# Designing an antibody against ClpS

The target is bacterial ClpS, the adapter protein that delivers substrates to the ATP-dependent Clp protease. The site is mostly helical, with exposed hydrophobic side chains among acidic ones.

Target sequence: MPKGEREWEQRGVEAEQVDEVSEPPMYRVLLHNDDFTTMEFVIFILENLFGHPSERAFEIMMHVHQRGVGVAGVFPFEVAEAKAKSATELARANEYPLLLTVEEA

Starting antibody Fv: VH: QVQLVQSGAEVKKPGASVKVSCRASGYNLEKKQISWVRQAPGQGLEWMGWIIPGSGLTDYSQKLQGRVTMTTDTSTNTVYMELRTLQSDDTAVYYCARIPLLPTDSDSPHYKPVWGQGTTVTVSS VL: DVVMTQSPLSLPVTLGQPASISCRSSQSLQNGLGNNYLNWFQQGPGQSPRRLIYKASNRLSGVPDRFSGSGSGTDFTLKISRVEAEDVGVYYCMQERKLQLTFGGGTKVEIK

The predicted pose of the binder on its target:
């Protein structure tokens, strides 16, 4: 399994820290591979909705294709949910079954 | 079989708003992306934005952000485009269209655009 | 904003002769797969625009093979090998590299 999928777990537990002025809890938006969504569409949403430059979008797309799942981005909860929703709805509007999920980072 | 039928021509004064309707037949709008495109006299096509009617998800052109709102009425299978604070250079024919993104298959009818007949909006004092 | 610039704006052509239309974008339309997300649309007199070409060079079903697209990056060309009467109208390039779509200014093809 790629090590990249575990990097964000190192700092996921911040419970019990007092008076910490820190970033809000972060969430991963996961892309799941399927047999119908095109590579072009995946790269398109990674660039246009998740803001990745072209080379990085290609790397993420290839990882999803090869490993079954990949991280589209990491954001505060409301942003992660909005991006996952937007990507899902755009996929459905183009007749793709692309699945995006959100989990705590 | 898929048709987009738009509301009739409008004459408006500067500062007013216009709301153009686009009713679909032959397919379910709820899950489809509908774009609005306008064409000013003697000019080319200008994309204004799109909406996914079932969810209300929209994206607007940067030029028109803040002046345009797209909405839906799923009970009548209709989308609306409202343009506010009209100026004379908003005079144009306004089209609703289904323009499928990122074609990958030359033979699929899914990738052929469907256009409404156009709605002429004239803004004059 | 991706600015699309077409030339010429007006293209009078003798029936049966070739026509060539240029489109230039302010940014590359090529992605990490090497595809170029440039479309060509045709709008005949009194007609709605129809898609002719996608990904710079691929014809949609029902588009005659006298239409061909070429180019990459920022420079693209639509060619009509032998112009026929039904080819009159305005031709637009359109990019879909970005969500905010943009069209070229159009090229009016007419028979002289």
């Amino acid at each position: 399994m790629p090590k990249g999928e575990r990097e964000w777990e190192q700092r996921g537990v911040e419970a019990e820290q007092v008076d910490e002025v820190s970033e809000p809890p972060m969430y991963r938006v996961l892309l799941h591979n399927d047999d119908f969504t095109t590579m072009e569409f995946v790269i398109f949403i990674l660039e246009n909705l998740f803001g990745h430059p072209s080379e990085r979008a290609f790397e993420i797309m290839m990882h999803v294709h090869q490993r079954g799942v990949g991280v589209a981005g990491v954001f505060p909860f409301e942003v992660a949910e909005a991006k996952a929703k937007s990507a899902t709805e755009l996929a459905r509007a183009n007749e793709y079954p692309l699945l995006l999920t959100v989990e705590e980072a | 079989q898929v048709q987009l039928v738009q509301s009739g021509a409008e004459v408006k004064k500067p500062g007013a708003s216009v709301k153009v309707s686009c009713r679909a037949s032959g397919y379910n709008l709820e899950k489809k992306q509908i774009s609005w495109v306008r064409q000013a006299p003697g000019q080319g096509l200008e994309w204004m934005g799109w909406i996914i009617p079932g969810s209300g998800l929209t994206d607007y052109s940067q030029k028109l952000q803040g002046r345009v709102t797209m909405t839906t009425d799923t009970s009548t299978n209709t989308v609306y485009m409202e343009l506010r604070t009209l100026q004379s250079d908003d005079t144009a024919v306004y089209y609703c269209a289904r323009i499928p993104l990122l074609p990958t298959d030359s033979d699929s009818p899914h990738y052929k655009p469907v256009w409404g007949q156009g709605t002429t909006v004239t803004v004059s004092s | 904003d991706v600015v699309m610039t077409q030339s010429p704006l007006s293209l009078p052509v003798t029936l049966g002769q070739p026509a060539s239309i240029s489109c230039r974008s302010s940014q590359s339309l090529q992605n990490g797969l090497g595809n170029n997300y440039l479309n060509w649309f045709q709008q005949g007199p009194g007609q709605s625009p129809r898609r002719l070409i996608y990904k710079a060079s691929n014809r949609l079903s029902g588009v005659p093979d006298r239409f061909s697209g070429s180019g990459s990056g920022t420079d693209f060309t639509l060619k009509i090998s032998r112009v026929e009467a039904e080819d009159v109208g305005v031709y637009y390039c359109m990019q879909e590299r970005k969500l905010q779509l943009t069209f070229g200014g159009g090229t009016k093809v007419e028979i002289k």

Every structure and outcome here is computed, and none has been checked by experiment. Numbering is sequential along each chain. Antibody residues are labelled heavy-chain or light-chain; all others belong to the target.

## 1. Heavy-chain Leu57Ile

Does it matter where this CDR-H2 side chain branches?

Prediction: The calculation has no real preference, so the starting design stays. Leucine rests against Ser86, while isoleucine also reaches Lys85 and Glu89. Touching more of this polar surface apparently adds little.

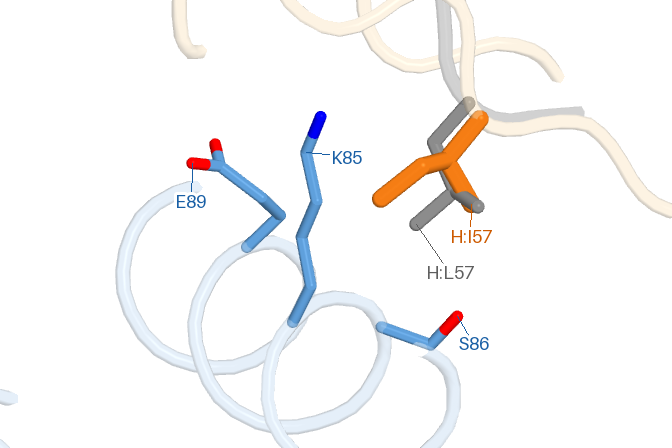
Heavy-chain Leu57Ile beside Lys85, Ser86 and Glu89, with the old side chain gray, the new one orange and target residues blue. Dashes in these pictures mark polar contacts in a single prediction; the discussion ignores those that don't recur across predictions.

## 2. Heavy-chain Thr104Ser

What happens when CDR-H3 gives up a methyl group?

Prediction: The variant comes out about level and is not kept. Threonine lies against Thr38, whereas serine only grazes Thr38 and Tyr96, suggesting that this packing contributes little.

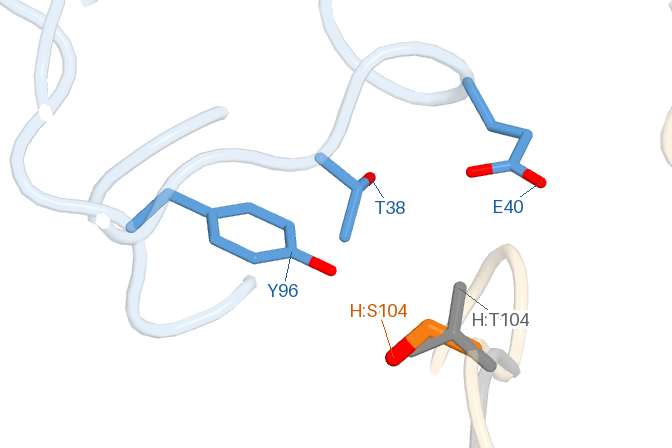
Heavy-chain Thr104Ser near Thr38, Glu40 and Tyr96.

## 3. Light-chain Arg97Pro

How does proline fare in CDR-L3?

Prediction: It is strongly disfavored by the calculation. The backbone hydrogen bond to Asn48 survives, but arginine's salt bridge with Glu47 disappears. Heavy-chain Arg98 and Leu101 also lose contacts. The missing charge probably matters, and proline's rigidity may add to the cost.

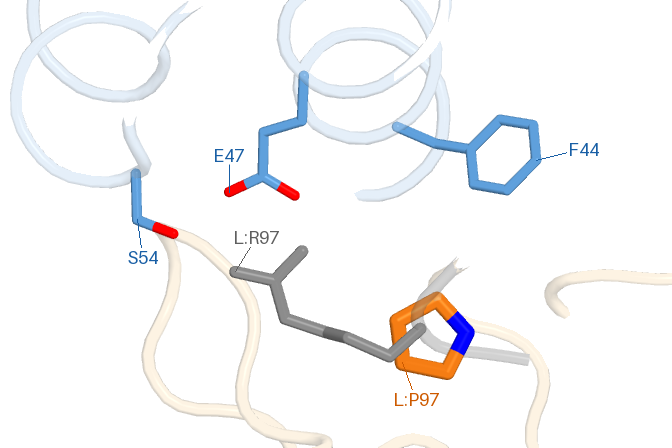
Light-chain Arg97Pro near Phe44, Glu47 and Ser54.

## 4. Light-chain Leu33Glu

What does a negative charge do here in CDR-L1?

Prediction: The calculation disfavors it. Leucine nestles against Met39, Glu40, Ile43 and Phe58, while glutamate keeps only Phe58. A carboxylate seems poorly suited to a largely hydrophobic patch bordered by another acid.

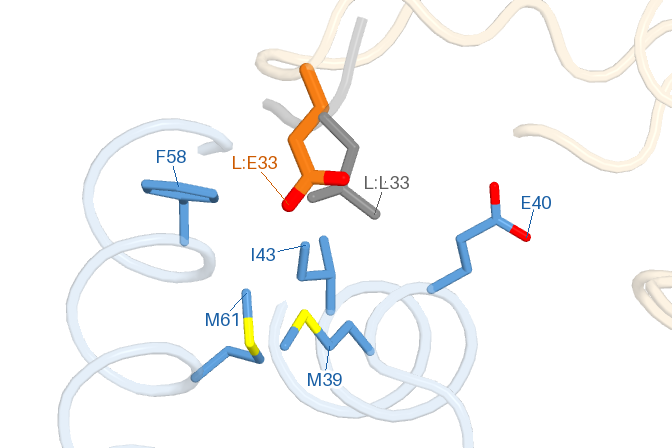
Light-chain Leu33Glu among Met39, Glu40, Ile43 and Phe58.

## 5. Light-chain Leu33Asn and Leu99Phe

What comes of pairing a polar swap with an aromatic one?

Prediction: This variant is heavily disfavored. Light-chain Asn33 retains Ile43 and Phe58 but loses Met39 and Glu40. Light-chain Phe99 preserves leucine's packing with Phe44, Asn48 and Leu49 and adds Leu90. Thinner hydrophobic coverage in CDR-L1 is a plausible cause, though the swaps are not separated here.

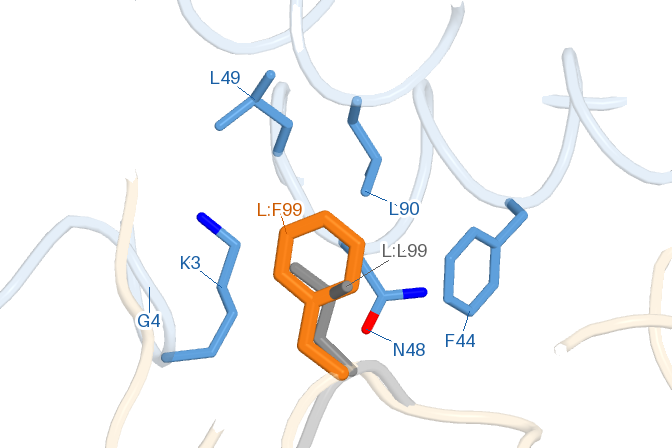
Light-chain Leu99Phe near Phe44, Asn48, Leu49 and Leu90, with the old binder laid onto the new pose.

## 6. Heavy-chain Leu57Thr and Thr104Pro, light-chain Gly32Arg

How do these swaps across three loops add up?

Prediction: Together they are disfavored by the calculation. Heavy-chain Thr57 exchanges packing on Ser86 for a hydrogen bond to Glu89, and heavy-chain Pro104 shifts from Thr38 to Tyr96. Light-chain Arg32 leans on Phe58 but lacks glycine's backbone hydrogen bond to Ser54. CDR-H2 also loses packing at Glu89 and Ala93. No single swap can be blamed.

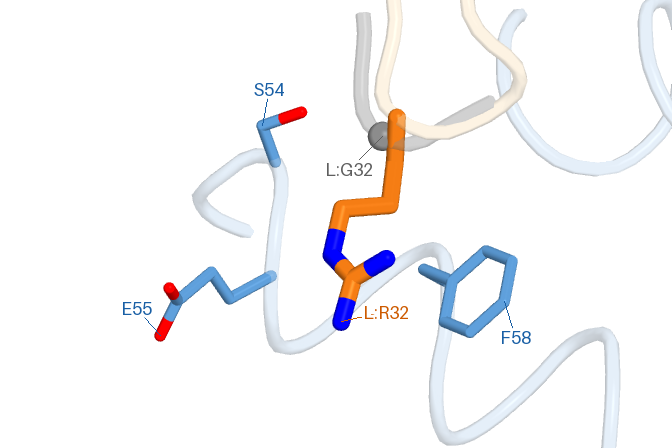
Light-chain Gly32Arg beside Ser54, Glu55 and Phe58.

## 7. Heavy-chain Gln33Leu

What if this CDR-H1 amide becomes a hydrocarbon?

Prediction: The variant is neither favored nor disfavored, and the starting design remains. Glutamine's hydrogen bond to Asn94 goes, and leucine merely brushes Leu90 and Ala93. Heavy-chain Arg98 loses its salt bridge with Glu95, and heavy-chain Leu101 loses Phe44 and Asn94. These contacts appear dispensable here.

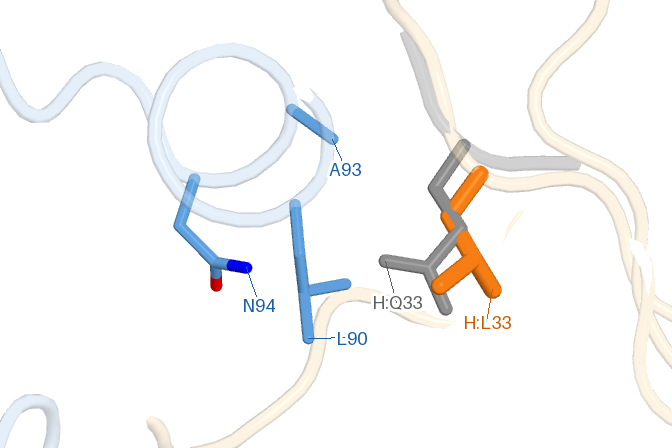
Heavy-chain Gln33Leu near Leu90, Ala93 and Asn94.

## 8. Light-chain Leu33Tyr and Leu99Phe

How do aromatic rings compare with these leucines?

Prediction: The calculation disfavors the pair. Light-chain Tyr33 covers Met39, Ile43 and Phe58 but misses Glu40, while light-chain Phe99 again adds Leu90. The penalty is smaller than with asparagine in variant 5, perhaps because tyrosine preserves more hydrophobic contact.

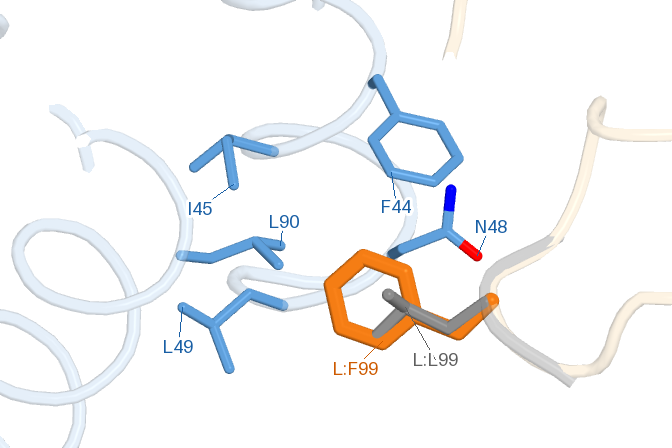
Light-chain Leu99Phe among Phe44, Asn48, Leu49 and Leu90.

## 9. Heavy-chain Gln33Arg and His110Asp

What follows from adding charges of opposite sign?

Prediction: This variant is favored by the calculation and becomes the best design so far. Heavy-chain Arg33 packs against Leu90, replacing the hydrogen bond to Asn94. Heavy-chain Asp110 gives up histidine's hydrogen bond to Glu95 and puts a like charge beside it, while heavy-chain Arg98 loses its salt bridge there. Light-chain Tyr37 gains a hydrogen bond to Glu40. These mixed changes do not readily explain the gain.

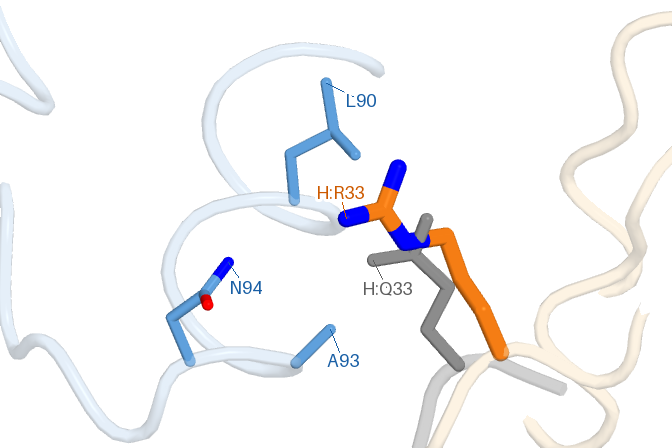
Heavy-chain Gln33Arg near Leu90, Ala93 and Asn94.

## 10. Heavy-chain Trp50Leu

How does a smaller hydrophobic residue serve in CDR-H2?

Prediction: The swap is disfavored relative to the best design so far. Tryptophan lies against Leu90, but leucine makes no lasting target contact, and light-chain Leu99 loses Leu49. The large ring probably supplies reach that leucine lacks.

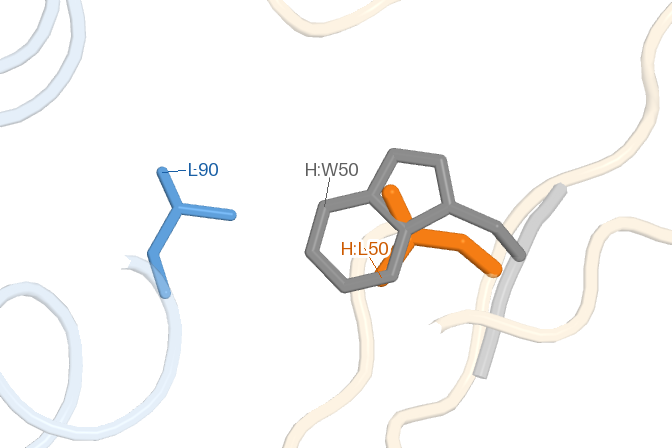
Heavy-chain Trp50Leu beside Leu90.

## 11. Heavy-chain Gly56Asp, light-chain Gly32Arg and Tyr37Leu

What happens when glycines gain charges and a tyrosine shrinks?

Prediction: The calculation favors this variant, and all three swaps carry forward. Light-chain Arg32 lies along Ser54, Glu55 and Phe58, where glycine had only fleeting contact. Light-chain Leu37 largely withdraws from Glu40, while light-chain Asn31 gains a hydrogen bond to it. Heavy-chain Leu101 regains Asn94; heavy-chain Asp56, like glycine, holds no steady contact. Arginine's reach may help, but it also appears in disfavored variant 6, so credit stays with the combination.

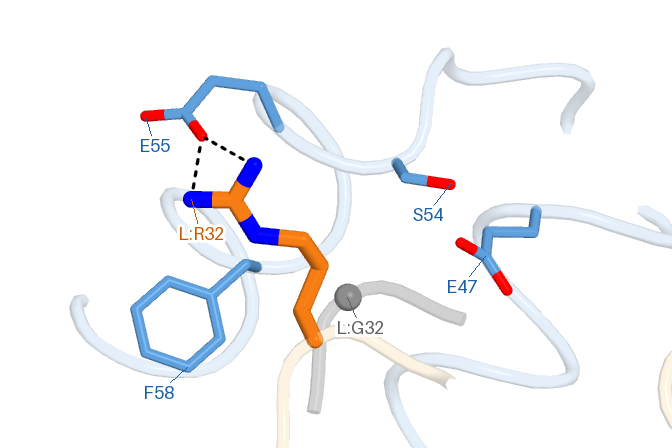
Light-chain Gly32Arg near Glu47, Ser54, Glu55 and Phe58.

## 12. Light-chain Leu33Asn

What does this asparagine do on its own?

Prediction: It is strongly disfavored. Contact with Met39, Ile43 and Phe58 vanishes, leaving only Glu40. The amide is close to leucine in size, so the loss of hydrophobic character is the likely cause.

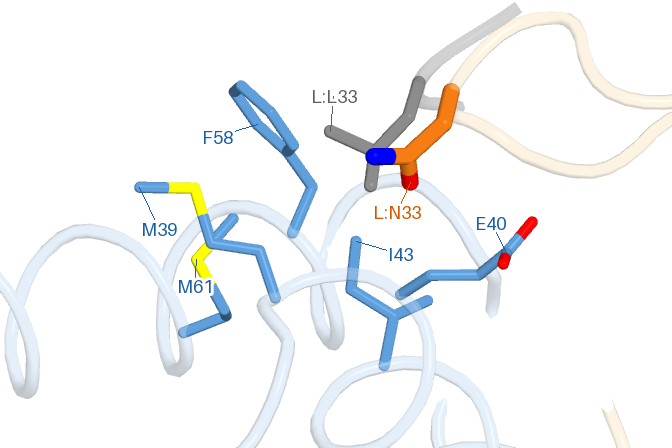
Light-chain Leu33Asn among Met39, Glu40, Ile43 and Phe58.

## 13. Heavy-chain Ser55Trp and light-chain Asn31Lys

How do longer side chains fare here?

Prediction: The calculation heavily disfavors them and finds no reliable placement for the antibody. Beforehand, heavy-chain Ser55 sits against Glu89 and light-chain Asn31 hydrogen-bonds to Glu40. Crowding is conceivable, but the new contacts cannot be read.

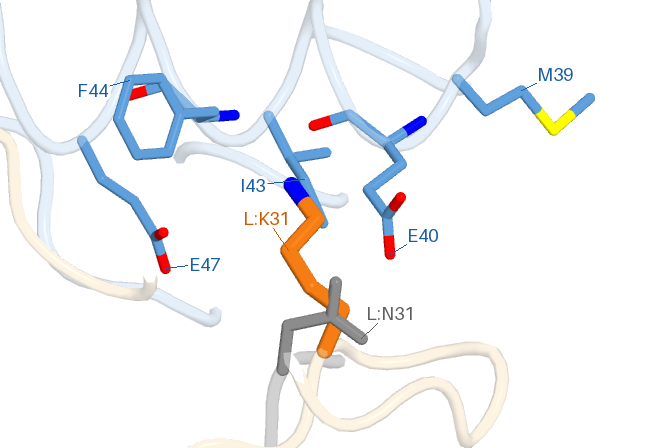
Light-chain Asn31Lys near Glu40, Ile43 and Phe44, with the variant laid onto the earlier design's pose.

## 14. Heavy-chain Leu57Trp, light-chain Leu33Tyr and Leu99Gln

What results from replacing these leucines together?

Prediction: The variant is strongly disfavored, and its binding arrangement is uncertain. In the order named, the leucines contact Ser86, the patch around Ile43, and the surface around Phe44. Added bulk or polarity could disturb these fits, but the cause is unresolved.

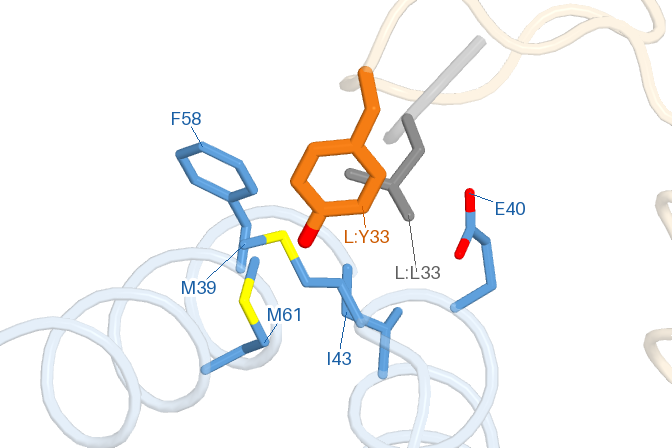
Light-chain Leu33Tyr near Met39, Glu40, Ile43 and Phe58.

## 15. Heavy-chain Pro103Ile

What happens when CDR-H3 exchanges a proline for isoleucine?

Prediction: The swap is favored by the calculation and joins the best design so far. Neither residue makes steady target contact, so contacts offer no explanation. Freeing the backbone might help neighboring heavy-chain Leu102 settle against Phe41 and Phe44.

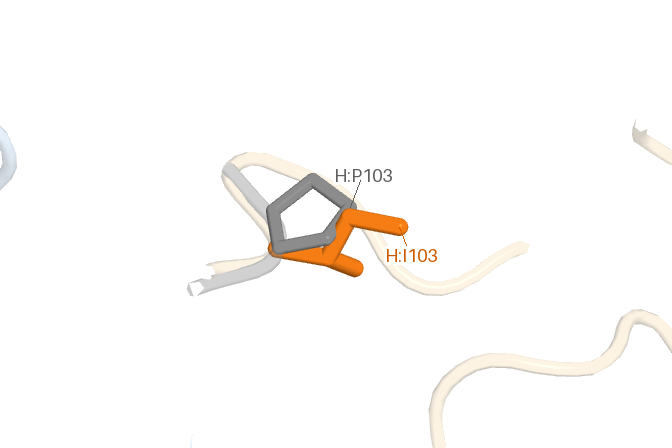
Heavy-chain Pro103Ile, with no target residue close enough to be drawn.

## 16. Heavy-chain Arg33Phe and Trp50Val

What if an aromatic ring is added in CDR-H1 and removed from CDR-H2?

Prediction: The calculation strongly disfavors the exchange. Heavy-chain Phe33 packs against Leu90, which arginine by now only skims, but heavy-chain Val50 loses contact. Backbone hydrogen bonds to Asn94 and Asn48 also disappear. Together with variant 10, this suggests that the tryptophan is hard to replace.

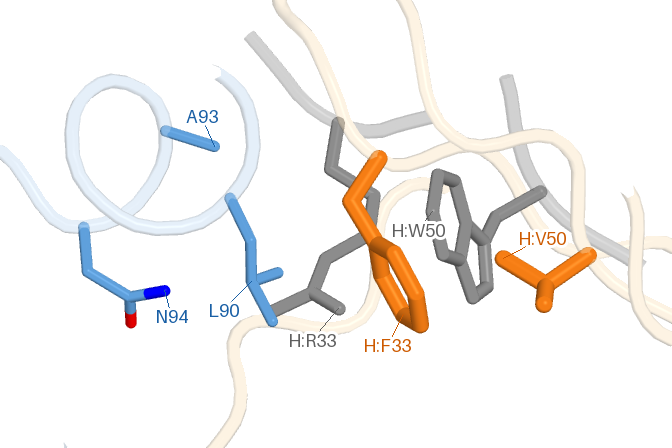
Heavy-chain Arg33Phe and Trp50Val near Leu90, Ala93 and Asn94.

## 17. Heavy-chain Arg33Leu, light-chain Asn31Ile and Leu99Tyr

How does this mix of aliphatic and aromatic swaps fare?

Prediction: It is heavily disfavored. Heavy-chain Leu33, like arginine, hardly meets the target. Light-chain Ile31 touches Glu40 but cannot replace asparagine's hydrogen bond. Light-chain Tyr99 keeps leucine's contacts and adds a hydrogen bond to the Asn48 backbone. Heavy-chain Leu101 and light-chain Arg97 lose hydrogen bonds to Asn94 and Ser54, respectively. These polar losses may outweigh the addition.

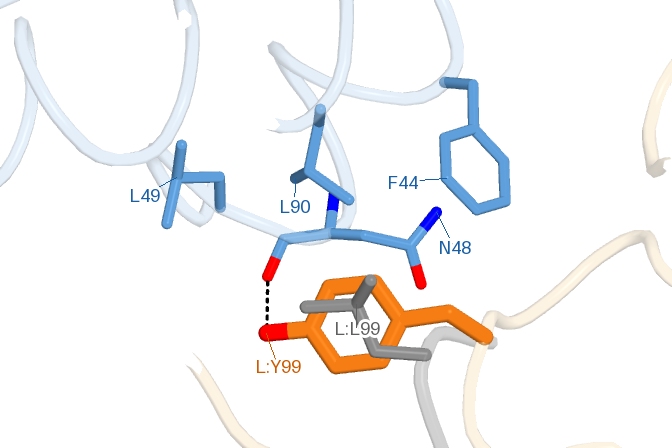
Light-chain Leu99Tyr near Phe44, Asn48, Leu49 and Leu90.

## What ClpS wants from a binder

Variant 15 is the best overall, strongly favored over the start and with a confidently predicted interface. It carries heavy-chain Gln33Arg, Gly56Asp, Pro103Ile and His110Asp, plus light-chain Gly32Arg and Tyr37Leu.

Final design: VH: QVQLVQSGAEVKKPGASVKVSCRASGYNLEKKRISWVRQAPGQGLEWMGWIIPGSDLTDYSQKLQGRVTMTTDTSTNTVYMELRTLQSDDTAVYYCARIPLLITDSDSPDYKPVWGQGTTVTVSS VL: DVVMTQSPLSLPVTLGQPASISCRSSQSLQNRLGNNLLNWFQQGPGQSPRRLIYKASNRLSGVPDRFSGSGSGTDFTLKISRVEAEDVGVYYCMQERKLQLTFGGGTKVEIK

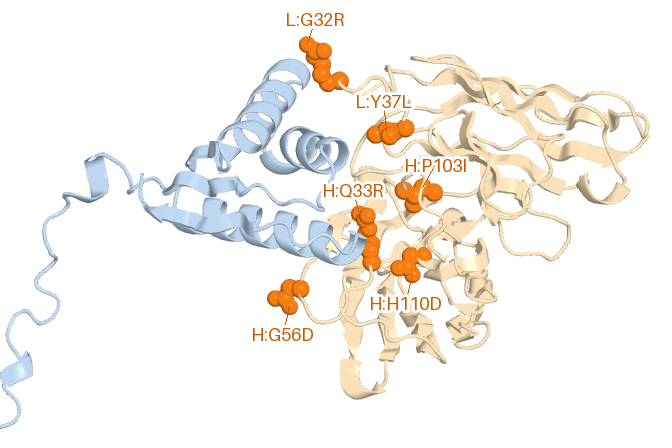
The final complex, with the target pale blue, the binder pale orange and side chains that differ from the start as orange spheres.

The predictions favor well-fitted hydrophobic side chains: light-chain Leu33 on Met39, Ile43 and Phe58, and the large heavy-chain Trp50 on Leu90. Heavy-chain Leu102 and light-chain Leu99 cover Phe44, though neither is varied alone.

They also favor polar partners for the target's acids, most clearly light-chain Arg97 at Glu47. In the final model, light-chain Asn31, Asn35 and Lys55 engage Glu40, and heavy-chain Lys32 pairs with Glu95. Conservative swaps at heavy-chain 57 and 104 are tolerated, and isoleucine is preferred to proline at heavy-chain 103.

On these predictions, avoid polar or acidic residues at light-chain 33, smaller side chains at heavy-chain 50 and proline at light-chain 97. Extra contacts alone do not assure better predicted binding.